# Editing a minibinder against a DUF2383 domain-containing protein

A tryptophan stands out from the helical surface of the target, a DUF2383 domain-containing protein from Enterobacterales. Beside it lies a phenylalanine, and around the pair spreads a largely nonpolar patch bordered by charged residues. All structures and outcomes here were computed rather than measured, so every effect on binding is a prediction.

Target sequence: MSAKFSRGHIMSVNEQSIYDAALARWGHDRQMLKIIDACSQLAGALSRFLTHEQNVGQVCAAAVEVDIMIEQLRSGGMGAIMEDEKIRKLHRLARRLLPQDSPQTTDATFAPDNLINEALDAGEQALALYNRGRSTAADKRLAARFIRKAVGHFWHVAQHCISEAQREATPSREVSA

Starting design, a 63-residue minibinder: MSQKEILKDADRLLYYIKRLPLSESQKEELFSEIAYNLKNGITEKDIFLTAMKVMRFLKEARQ

Predicted complex (target, then binder):
């Protein structure tokens, strides 16, 4: 304990501090190169595993390195964007995995105007619950949960509006099949 | 909600406000509101009210 007491700084260091220090020292470009390298190592480990040249332990070790690199990226200011992109990609994946009922020529439910209106409606509901404020502690806890949910909607809508503005400023040639 | 989590949300608001297609006067109003709240002890409700104002500005800009 006394020797560990002299190393108490090391025991109190959290992951976020490590990630902050790495970003400050090397910058985003170096961080991206490390991600590329980790992904290449994982691809190699998978190839050797599938050809029976290495066991799954090597795949797991490489996958952990990728996981750490992604968490470093998330913690370095990309976390909000990555969470919004994950939600969007999971929604798209769910649509591909479920039976298609009919083709749609427009996706009005995903249009930015609809998302903004839905977020405002959710926010107005949360505010109404909060402003019932002669209410019990239980009512205030419920209103706080609705407020947190409404803020989550705002994060999602904000990301969509930024992505739309970027597409309009820099037209894309990507055509999904 | 902890004060640390509230401050992370404030940073997230600033990030989005800077990048959203809002007028410079709208951005100035939002930044001033956040600065005032940070100075006076920002709360989860303050985050929510600012986020609602951002959504209202976005709706106005698109009409």
């Amino acid at each position: 304990m006394s020797a560990k007491f002299s190393r108490g700084h090391i025991m109190s260091v959290n992951e976020q501090s490590i990630y902050d220090a790495a970003l400050a020292r090397w910058g985003h470009d170096r961080q991206m190169l490390k991600i590329i390298d980790a992904c290449s190592q994982l691809a190699g480990a998978l190839s050797r595993f599938l050809t029976h040249e290495q066991n799954v332990g090597q795949v797991c070790a490489a996958a952990v390195e990728v996981d750490i690199m992604i968490e470093q990226l998330r913690s370095g200011g990309m976390g909000a964007i990555m969470e919004d992109e994950k939600i969007r990609k999971l929604h798209r994946l769910a649509r591909r995995l479920l039976p298609q009922d009919s083709p749609q020529t427009t996706d009005a439910t995903f249009a930015p105007d609809n998302l903004i209106n839905e977020a405002l409606d959710a926010g107005e509901q949360a505010l109404a619950l909060y402003n019932r404020g002669r209410s019990t502690a239980a009512d205030k806890r419920l209103a706080a949960r609705f407020i947190r949910k409404a803020v989550g909607h705002f994060w999602h809508v904000a990301q969509h509006c930024i992505s739309e503005a970027q597409r309009e400023a820099t037209p894309s040639r990507e055509v999904s099949a | 909600m902890s004060q640390k989590e509230i401050l992370k949300d404030a940073d997230r608001l600033l990030y989005y406000i800077k990048r959203l297609p809002l007028s410079e006067s709208q951005k100035e109003e939002l930044f001033s509101e956040i600065a005032y709240n940070l100075k006076n002890g920002i709360t989860e409700k303050d985050i929510f009210l600012t986020a609602m104002k951002v959504m209202r500005f976005l709706k106005e800009a698109r009409q």

In the starting model, the binder's first helix lay against the target's Trp155 and Ile162. Its third helix crossed the target's Phe154 and Leu120, with a salt bridge to Arg148 near one end and others to Asp113 and Glu164 near the other. Each variant was made from the best design so far, initially the starting design, and compared with it.

## Glu44 to Leu

The binder's Glu44, in the third helix, rested against the target's Arg148 and formed a salt bridge with it. Changing it to Leu left the ranking about the same, and the edit was not kept. Leu44 lay against the target's Ile147 and Arg148, so nonpolar contact may have made up for the lost charge pair.

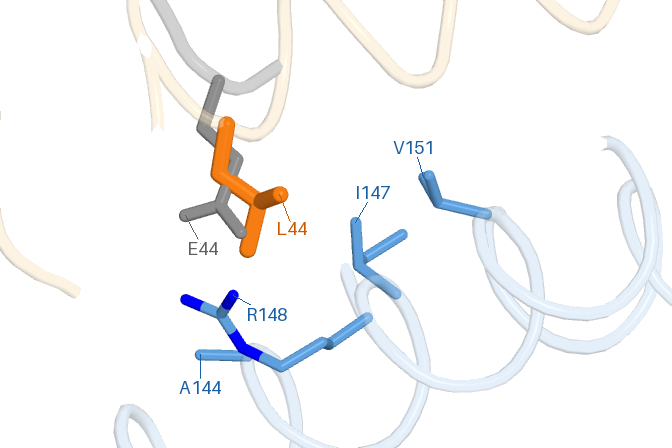
Glu44 to Leu beside the target's Ile147 and Arg148, with the old side chain in gray, the new one in orange and target residues in blue. Only one of the repeated predictions is pictured each time, with dashes for its possible hydrogen bonds; the text goes by what most predictions agree on, which may be fewer bonds.

## Asp9 to Asn

Asp9, in the binder's first helix, touched the target's Trp155. With Asn in its place, predicted binding was essentially unchanged, and Asp stayed. The similarly shaped amide met the same ring, suggesting that the negative charge mattered little.

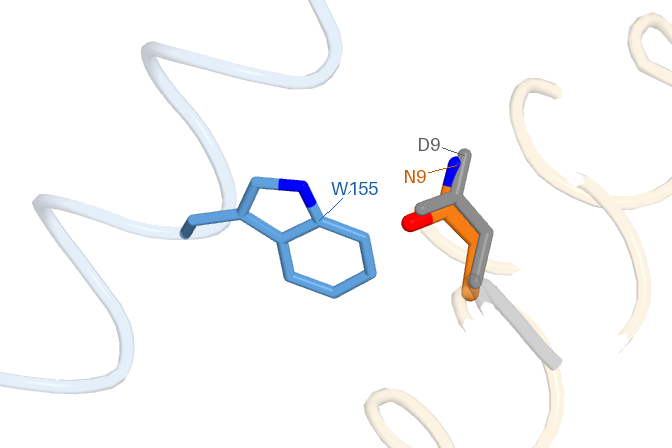
Asp9 to Asn next to the target's Trp155.

## Leu13 to Phe

One helical turn along, the binder's Leu13 also leaned on Trp155. The variant with Phe here ranked far worse. Phe13 still reached the tryptophan, but the binder's Phe48 lost contact with the target's Phe154. The rigid ring may have been too bulky to let both helices settle.

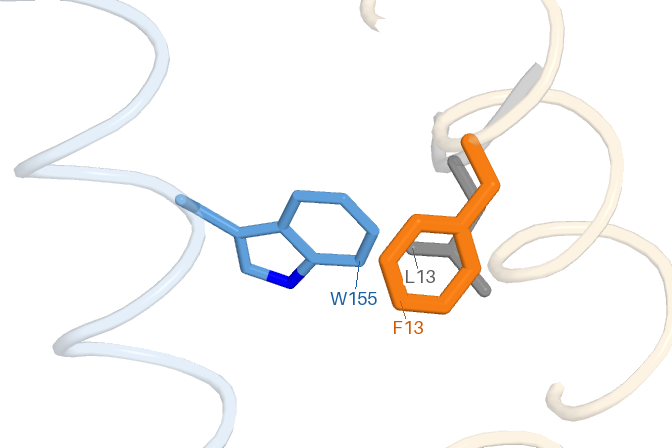
Leu13 to Phe with the target's Trp155.

## Asp9 to Glu, Glu44 to Asp and Arg62 to His

These edits involved the binder's Asp9 on Trp155, Glu44 paired with Arg148, and Arg62, which touched the target's Pro112 and formed salt bridges with Asp113 and Glu164. Together they were predicted to diminish binding greatly.

Glu9 made a hydrogen bond to Trp155, while the shorter Asp44 had no lasting hold on the target. His62 lay against Pro112, Asp113 and Ile116 without salt bridges. Losing charge pairs at both ends of the third helix is a plausible cause, though no single edit can be blamed.

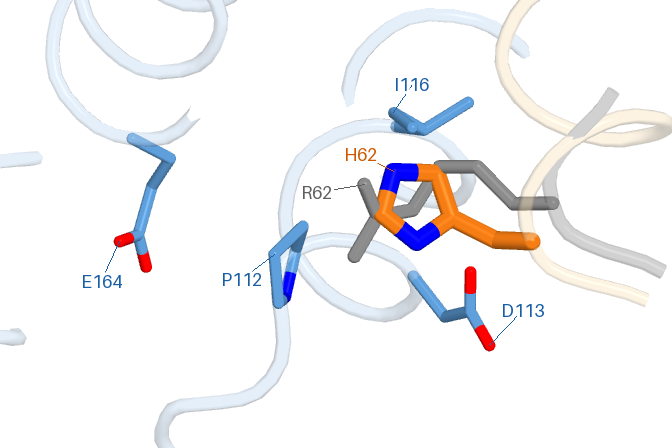
Arg62 to His among the target's Pro112, Asp113, Ile116 and Glu164.

## Leu13 to Met

The binder's Leu13, against Trp155, was next changed to Met. This variant ranked worse, though by less than the Phe variant. Met13 touched the target's Phe154 as well as Trp155, so the added contact brought no advantage. Compact, branched leucine probably fitted better than either a flexible chain or a ring.

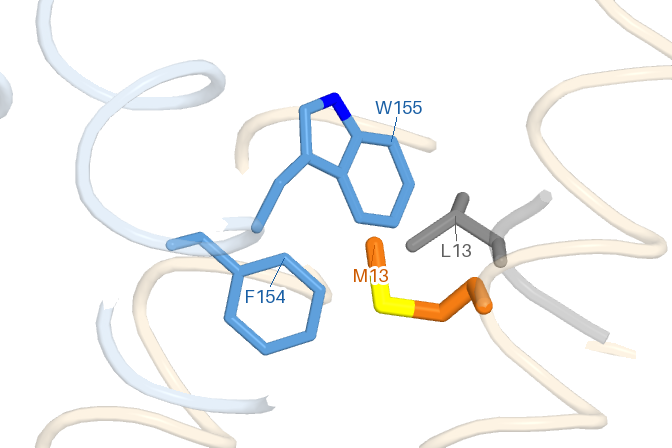
Leu13 to Met beside the target's Phe154 and Trp155.

## Glu44 to Arg

Changing the binder's Glu44 to Arg reversed the charge that paired with the target's Arg148. The edit was predicted to diminish binding and was dropped. Arg44 made no stable target contact, perhaps because like charges repelled. Leucine had also given up the salt bridge, but had offered nonpolar contact in exchange.

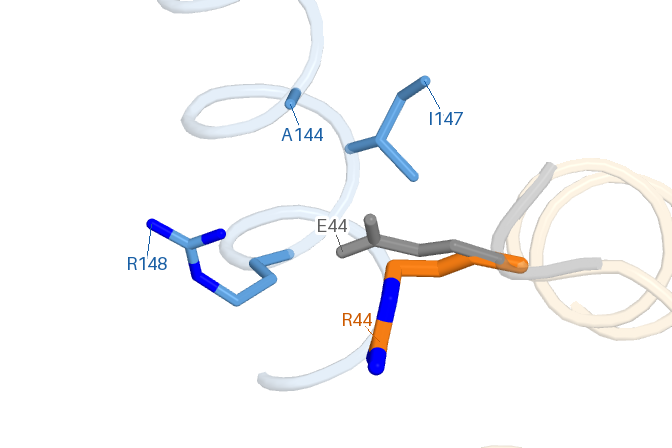
Glu44 to Arg near the target's Ala144, Ile147 and Arg148.

## Ile47 to Gln

Ile47, in the binder's third helix, only grazed the target's Val151. Replacing it with Gln made the design rank far worse. Gln47 did not engage the target, and the binder shifted: its Leu13 and Val54 gained contact with Phe154, while its Phe48 and Met52 lost it, and Phe48 also left Ala126. The isoleucine may have supported the arrangement of the helices, a role for which a polar amide is poorly suited.

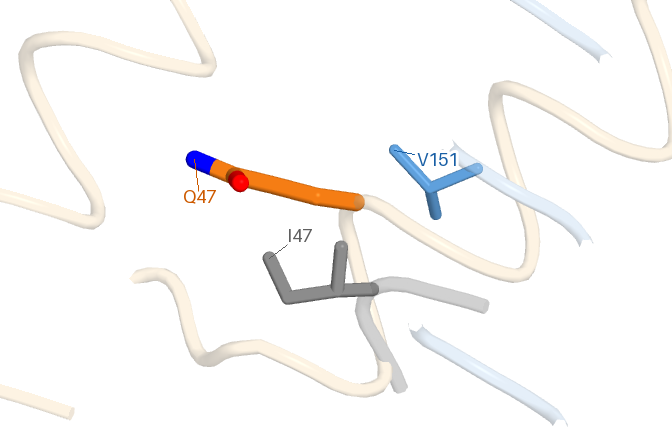
Ile47 to Gln near the target's Val151.

## Ala51 to Lys

The binder's Ala51, midway along the third helix, presented its methyl group to the target's Phe154. Lys at this position was predicted to boost binding, and the variant became the best design so far.

Lys51 reached both Phe154 and Trp155. Lysine's long hydrocarbon stem can lie along aromatic rings and its charged tip can interact favorably with their faces, which may explain the gain. The binder also moved, bringing its Leu13 to Phe154, Pro21 to Cys161 and Leu49 to Leu127. Its Asp9 and Leu13 drew back from Trp155, and the salt bridge from Glu44 to Arg148 disappeared.

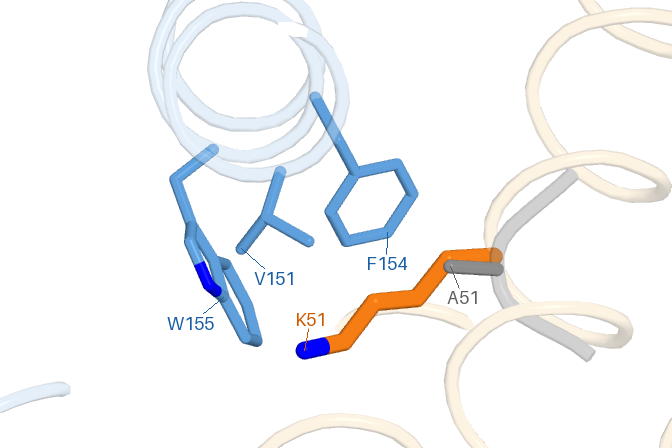
Ala51 to Lys with the target's Val151, Phe154 and Trp155.

## Asp9 to Val, Lys51 to Phe and Lys59 to Tyr

The binder's Asp9 now only brushed Trp155, Lys51 lay on the aromatic pair, and Lys59 touched the target's Ile116 and hydrogen-bonded to Asn117. Changing them to Val, Phe and Tyr produced a variant that ranked far worse. It could not be placed reliably on the target, so its contacts offered no explanation. Exchanging flexible lysines for rigid rings may have spoiled the fit.

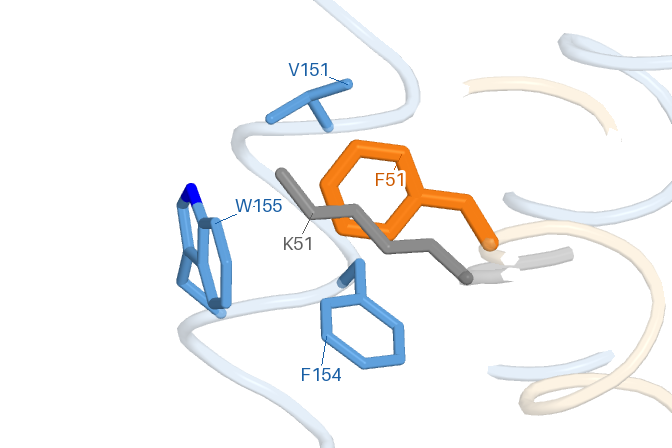
Lys51 to Phe with the target's Val151, Phe154 and Trp155.

## Lys39 to Arg, Lys45 to Val and Val54 to Thr

Lys39, in the binder's second helix, had no regular contact with the target. In the third helix, Lys45 skimmed the target's Tyr130 and Val54 rested on Phe154. The combined edits made little difference to the ranking and were not kept.

Arg39, Val45 and Thr54 behaved much like the residues they replaced. Elsewhere, the binder's Arg12 gained a salt bridge to Asp84 and Lys51 reached Val151, without evident benefit. Threonine has nearly the shape of valine, which probably let it keep its place on Phe154.

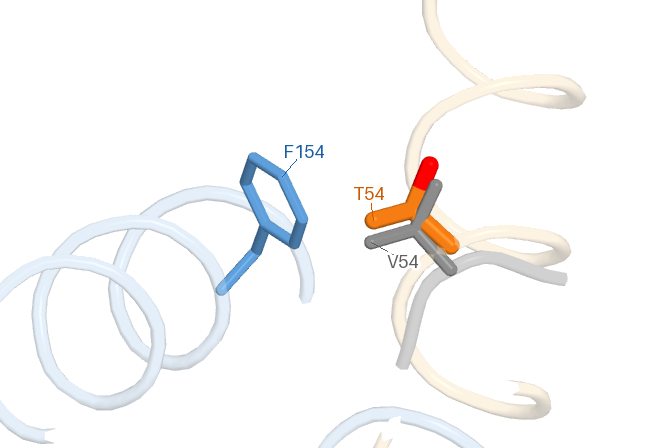
Val54 to Thr against the target's Phe154.

## Leu58 to Ile

The binder's Leu58, late in the third helix, lightly touched the target's Ile116, Val157 and Cys161. The Ile variant ranked about level with the best design so far, and Leu remained. Ile58 sat more firmly on Val157, but the two isomers apparently served equally well.

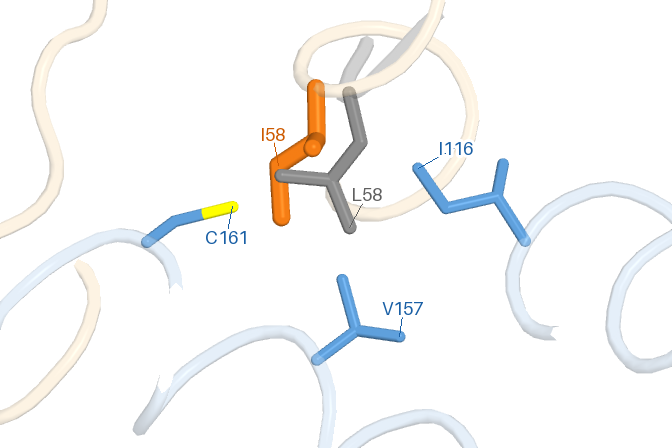
Leu58 to Ile among the target's Ile116, Val157 and Cys161.

## Val54 to Met

The binder's Val54, on the target's Phe154, was lengthened to Met. A large drop in binding was predicted. Met54 had no persistent target contact, and the binder's Leu13 left Phe154 for Trp155. Its Phe48 gained Leu127 and Phe154, but Pro21 lost Cys161 and Met52 lost Ala150. Given the tolerance for threonine, the space probably suited a short, branched side chain.

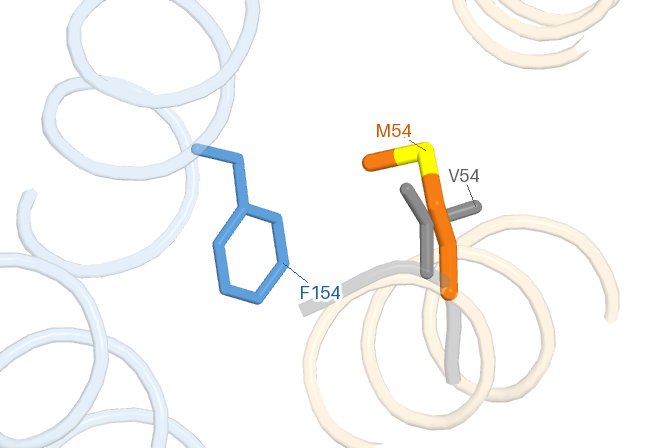
Val54 to Met beside the target's Phe154.

## Gln3 to Arg, Phe31 to Leu and Leu58 to Ile

Neither Gln3 in the binder's first helix nor Phe31 in its second held on to the target, while Leu58 lay at the fringe of Ile116, Val157 and Cys161. With all three changed, the variant ranked better and became the best design so far, retaining Lys51.

Arg3 and Leu31 also stayed off the target, and Ile58 only brushed Ile116 and Cys161. The binder's Leu13 regained Trp155, Phe48 regained Leu127 and Lys51 reached Val151, while its contacts from Pro21 to Cys161, Phe48 to Ala150 and Met55 to Val157 were lost. Since Ile58 alone had been neutral, the other edits or the combination may have adjusted the binder's fold, but the contacts do not settle the cause.

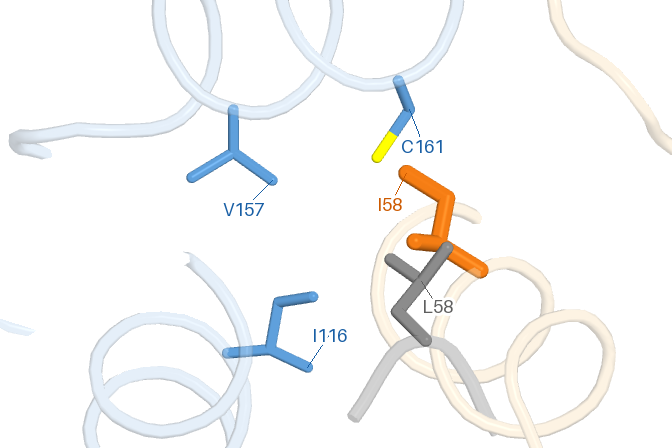
Leu58 to Ile near the target's Ile116, Val157 and Cys161.

## Arg12 to Lys, Lys51 to Val and Met52 to Leu

The binder's Arg12 lay on Trp155, Lys51 spanned Val151, Phe154 and Trp155, and Met52 touched Ala150. Substituting Lys, Val and Leu, respectively, was predicted to diminish binding sharply.

Lys12 stayed on the tryptophan, and Leu52 met Gly123 and Leu127 instead of Ala150. Val51 kept Val151 and Phe154 but fell short of Trp155. That lost reach may have contributed, although the edits were not separated.

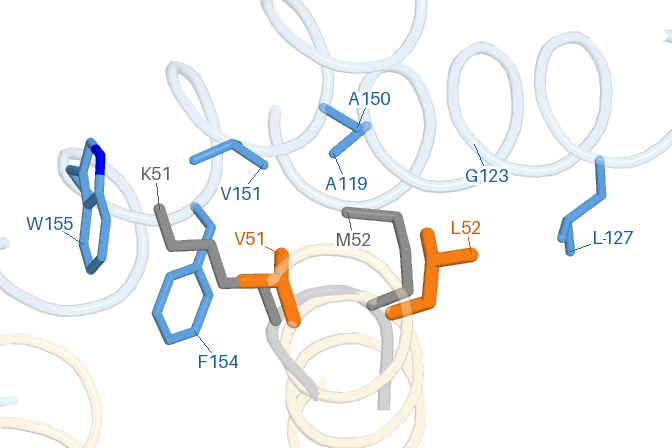
Met52 to Leu and Lys51 to Val with the target's Gly123, Leu127, Ala150, Val151, Phe154 and Trp155.

## Asp9 to Ile, Lys51 to Tyr and Arg56 to Val

Here the binder's Asp9 touched Trp155, Lys51 covered Val151 and the aromatic pair, and Arg56 formed a salt bridge with the target's Glu124. The variant carrying Ile, Tyr and Val at these positions ranked far worse.

Ile9 lost the tryptophan, and Val56 traded the salt bridge for contact with Leu120. Tyr51 touched the same residues as lysine had. The loss of positive charge at 51 or 56 could have mattered, but neither was tested alone here.

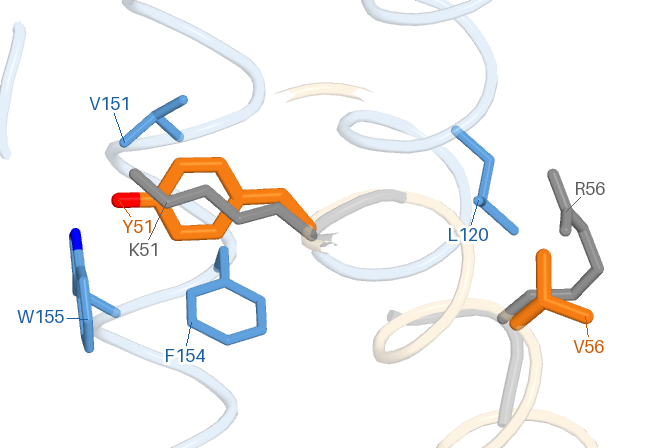
Lys51 to Tyr and Arg56 to Val near the target's Leu120, Val151, Phe154 and Trp155, with the old binder laid onto the new pose.

## Phe48 to Ile, Val54 to Ser and Arg62 to Ile

The binder's Phe48 sat among the target's Gly123, Leu127, Ile147 and Val151. Its Val54 rested on Phe154, and Arg62 paired with Asp113 and Glu164. Editing all three sent the design far down the ranking.

Ile48 touched Leu127, Tyr130 and Ile147 but missed Gly123 and Val151. Ser54 remained on Phe154, while Ile62 met only Pro112. A less fully occupied hollow and broken salt bridges are both plausible causes.

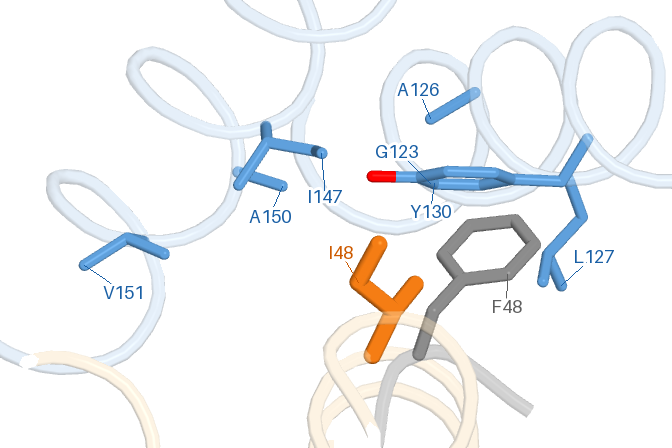
Phe48 to Ile among the target's Gly123, Leu127, Tyr130, Ile147 and Val151.

## Lys51 to Ala

The binder's Lys51, in contact with Val151, Phe154 and Trp155, was returned to its original Ala. This single edit was predicted to diminish binding greatly. Ala51 reached only Phe154, and new contacts from the binder's Phe48, Met52 and Met55 evidently did not compensate. The reversal isolated the lysine's contribution and supported the inference that its reach across the aromatic pair mattered.

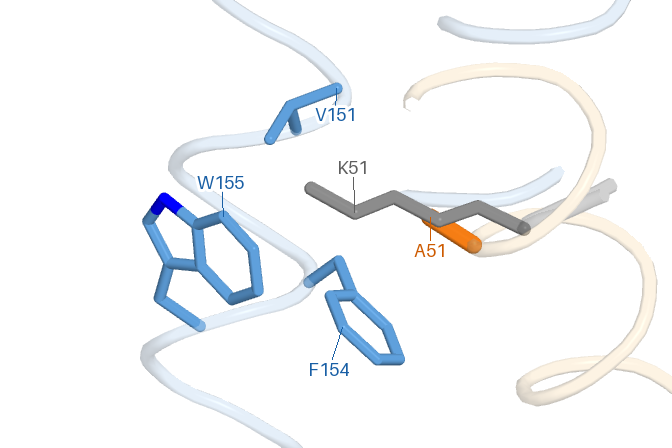
Lys51 to Ala with the target's Val151, Phe154 and Trp155.

## Leu20 to Ile, Phe48 to Glu and Arg56 to Phe

Leu20, in the loop after the binder's first helix, touched the target's Ala158 and Ile162. Phe48 occupied its nonpolar hollow, and Arg56 paired with Glu124. With Ile, Glu and Phe in their places, the variant ranked far worse. No dependable binding arrangement emerged. Burying a carboxylate at 48 would probably be costly, but the other edits may share responsibility.

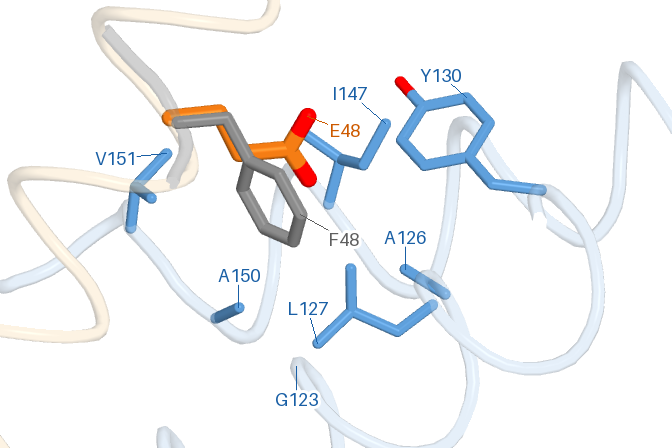
Phe48 to Glu among the target's Gly123, Leu127, Ile147 and Val151, with the variant laid onto the earlier design's pose.

## The resulting design

The best design overall carried Gln3 to Arg, Phe31 to Leu, Ala51 to Lys and Leu58 to Ile. It ranked far better than the starting design, and its interface was predicted with confidence.

Final sequence: MSRKEILKDADRLLYYIKRLPLSESQKEELLSEIAYNLKNGITEKDIFLTKMKVMRFIKEARQ

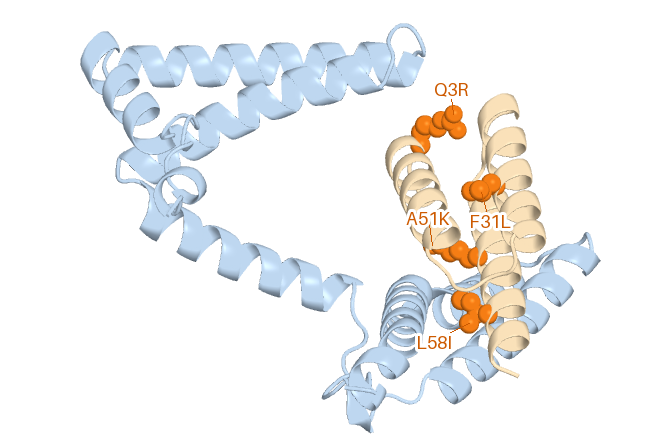
The whole final complex, with the target in pale blue, the binder in pale orange and the side chains that differ from the start as orange spheres.

## What this target wants from a binder

The predictions favor a close fit around the target's Phe154 and Trp155. The clearest preference was for Lys over Ala at binder position 51, where a long, positively charged side chain spanned both rings. Around it, single edits favored Leu at 13 over Phe or Met, short and branched Val at 54 over Met, and nonpolar Ile at 47 over Gln.

The predictions also favor keeping the large ring of the binder's Phe48 between the target's Leu127 and Val151, Arg56 opposite Glu124, Lys59 near Asn117, and Arg62 between Asp113 and Glu164, although these were changed only in combinations. The binder's Tyr16 and Leu20 covered the surface around Ala158 and Ile162, and Met55 lay between Leu120 and Phe154, but none was edited alone.

There was some latitude for Asn at 9, Leu at 44 and either Leu or Ile at 58. The predictions argue against a positive charge facing the target's Arg148, against added bulk at 13 or 54, and, less certainly, against burying a charge at 48 or removing the arginines that met the target's acidic rim.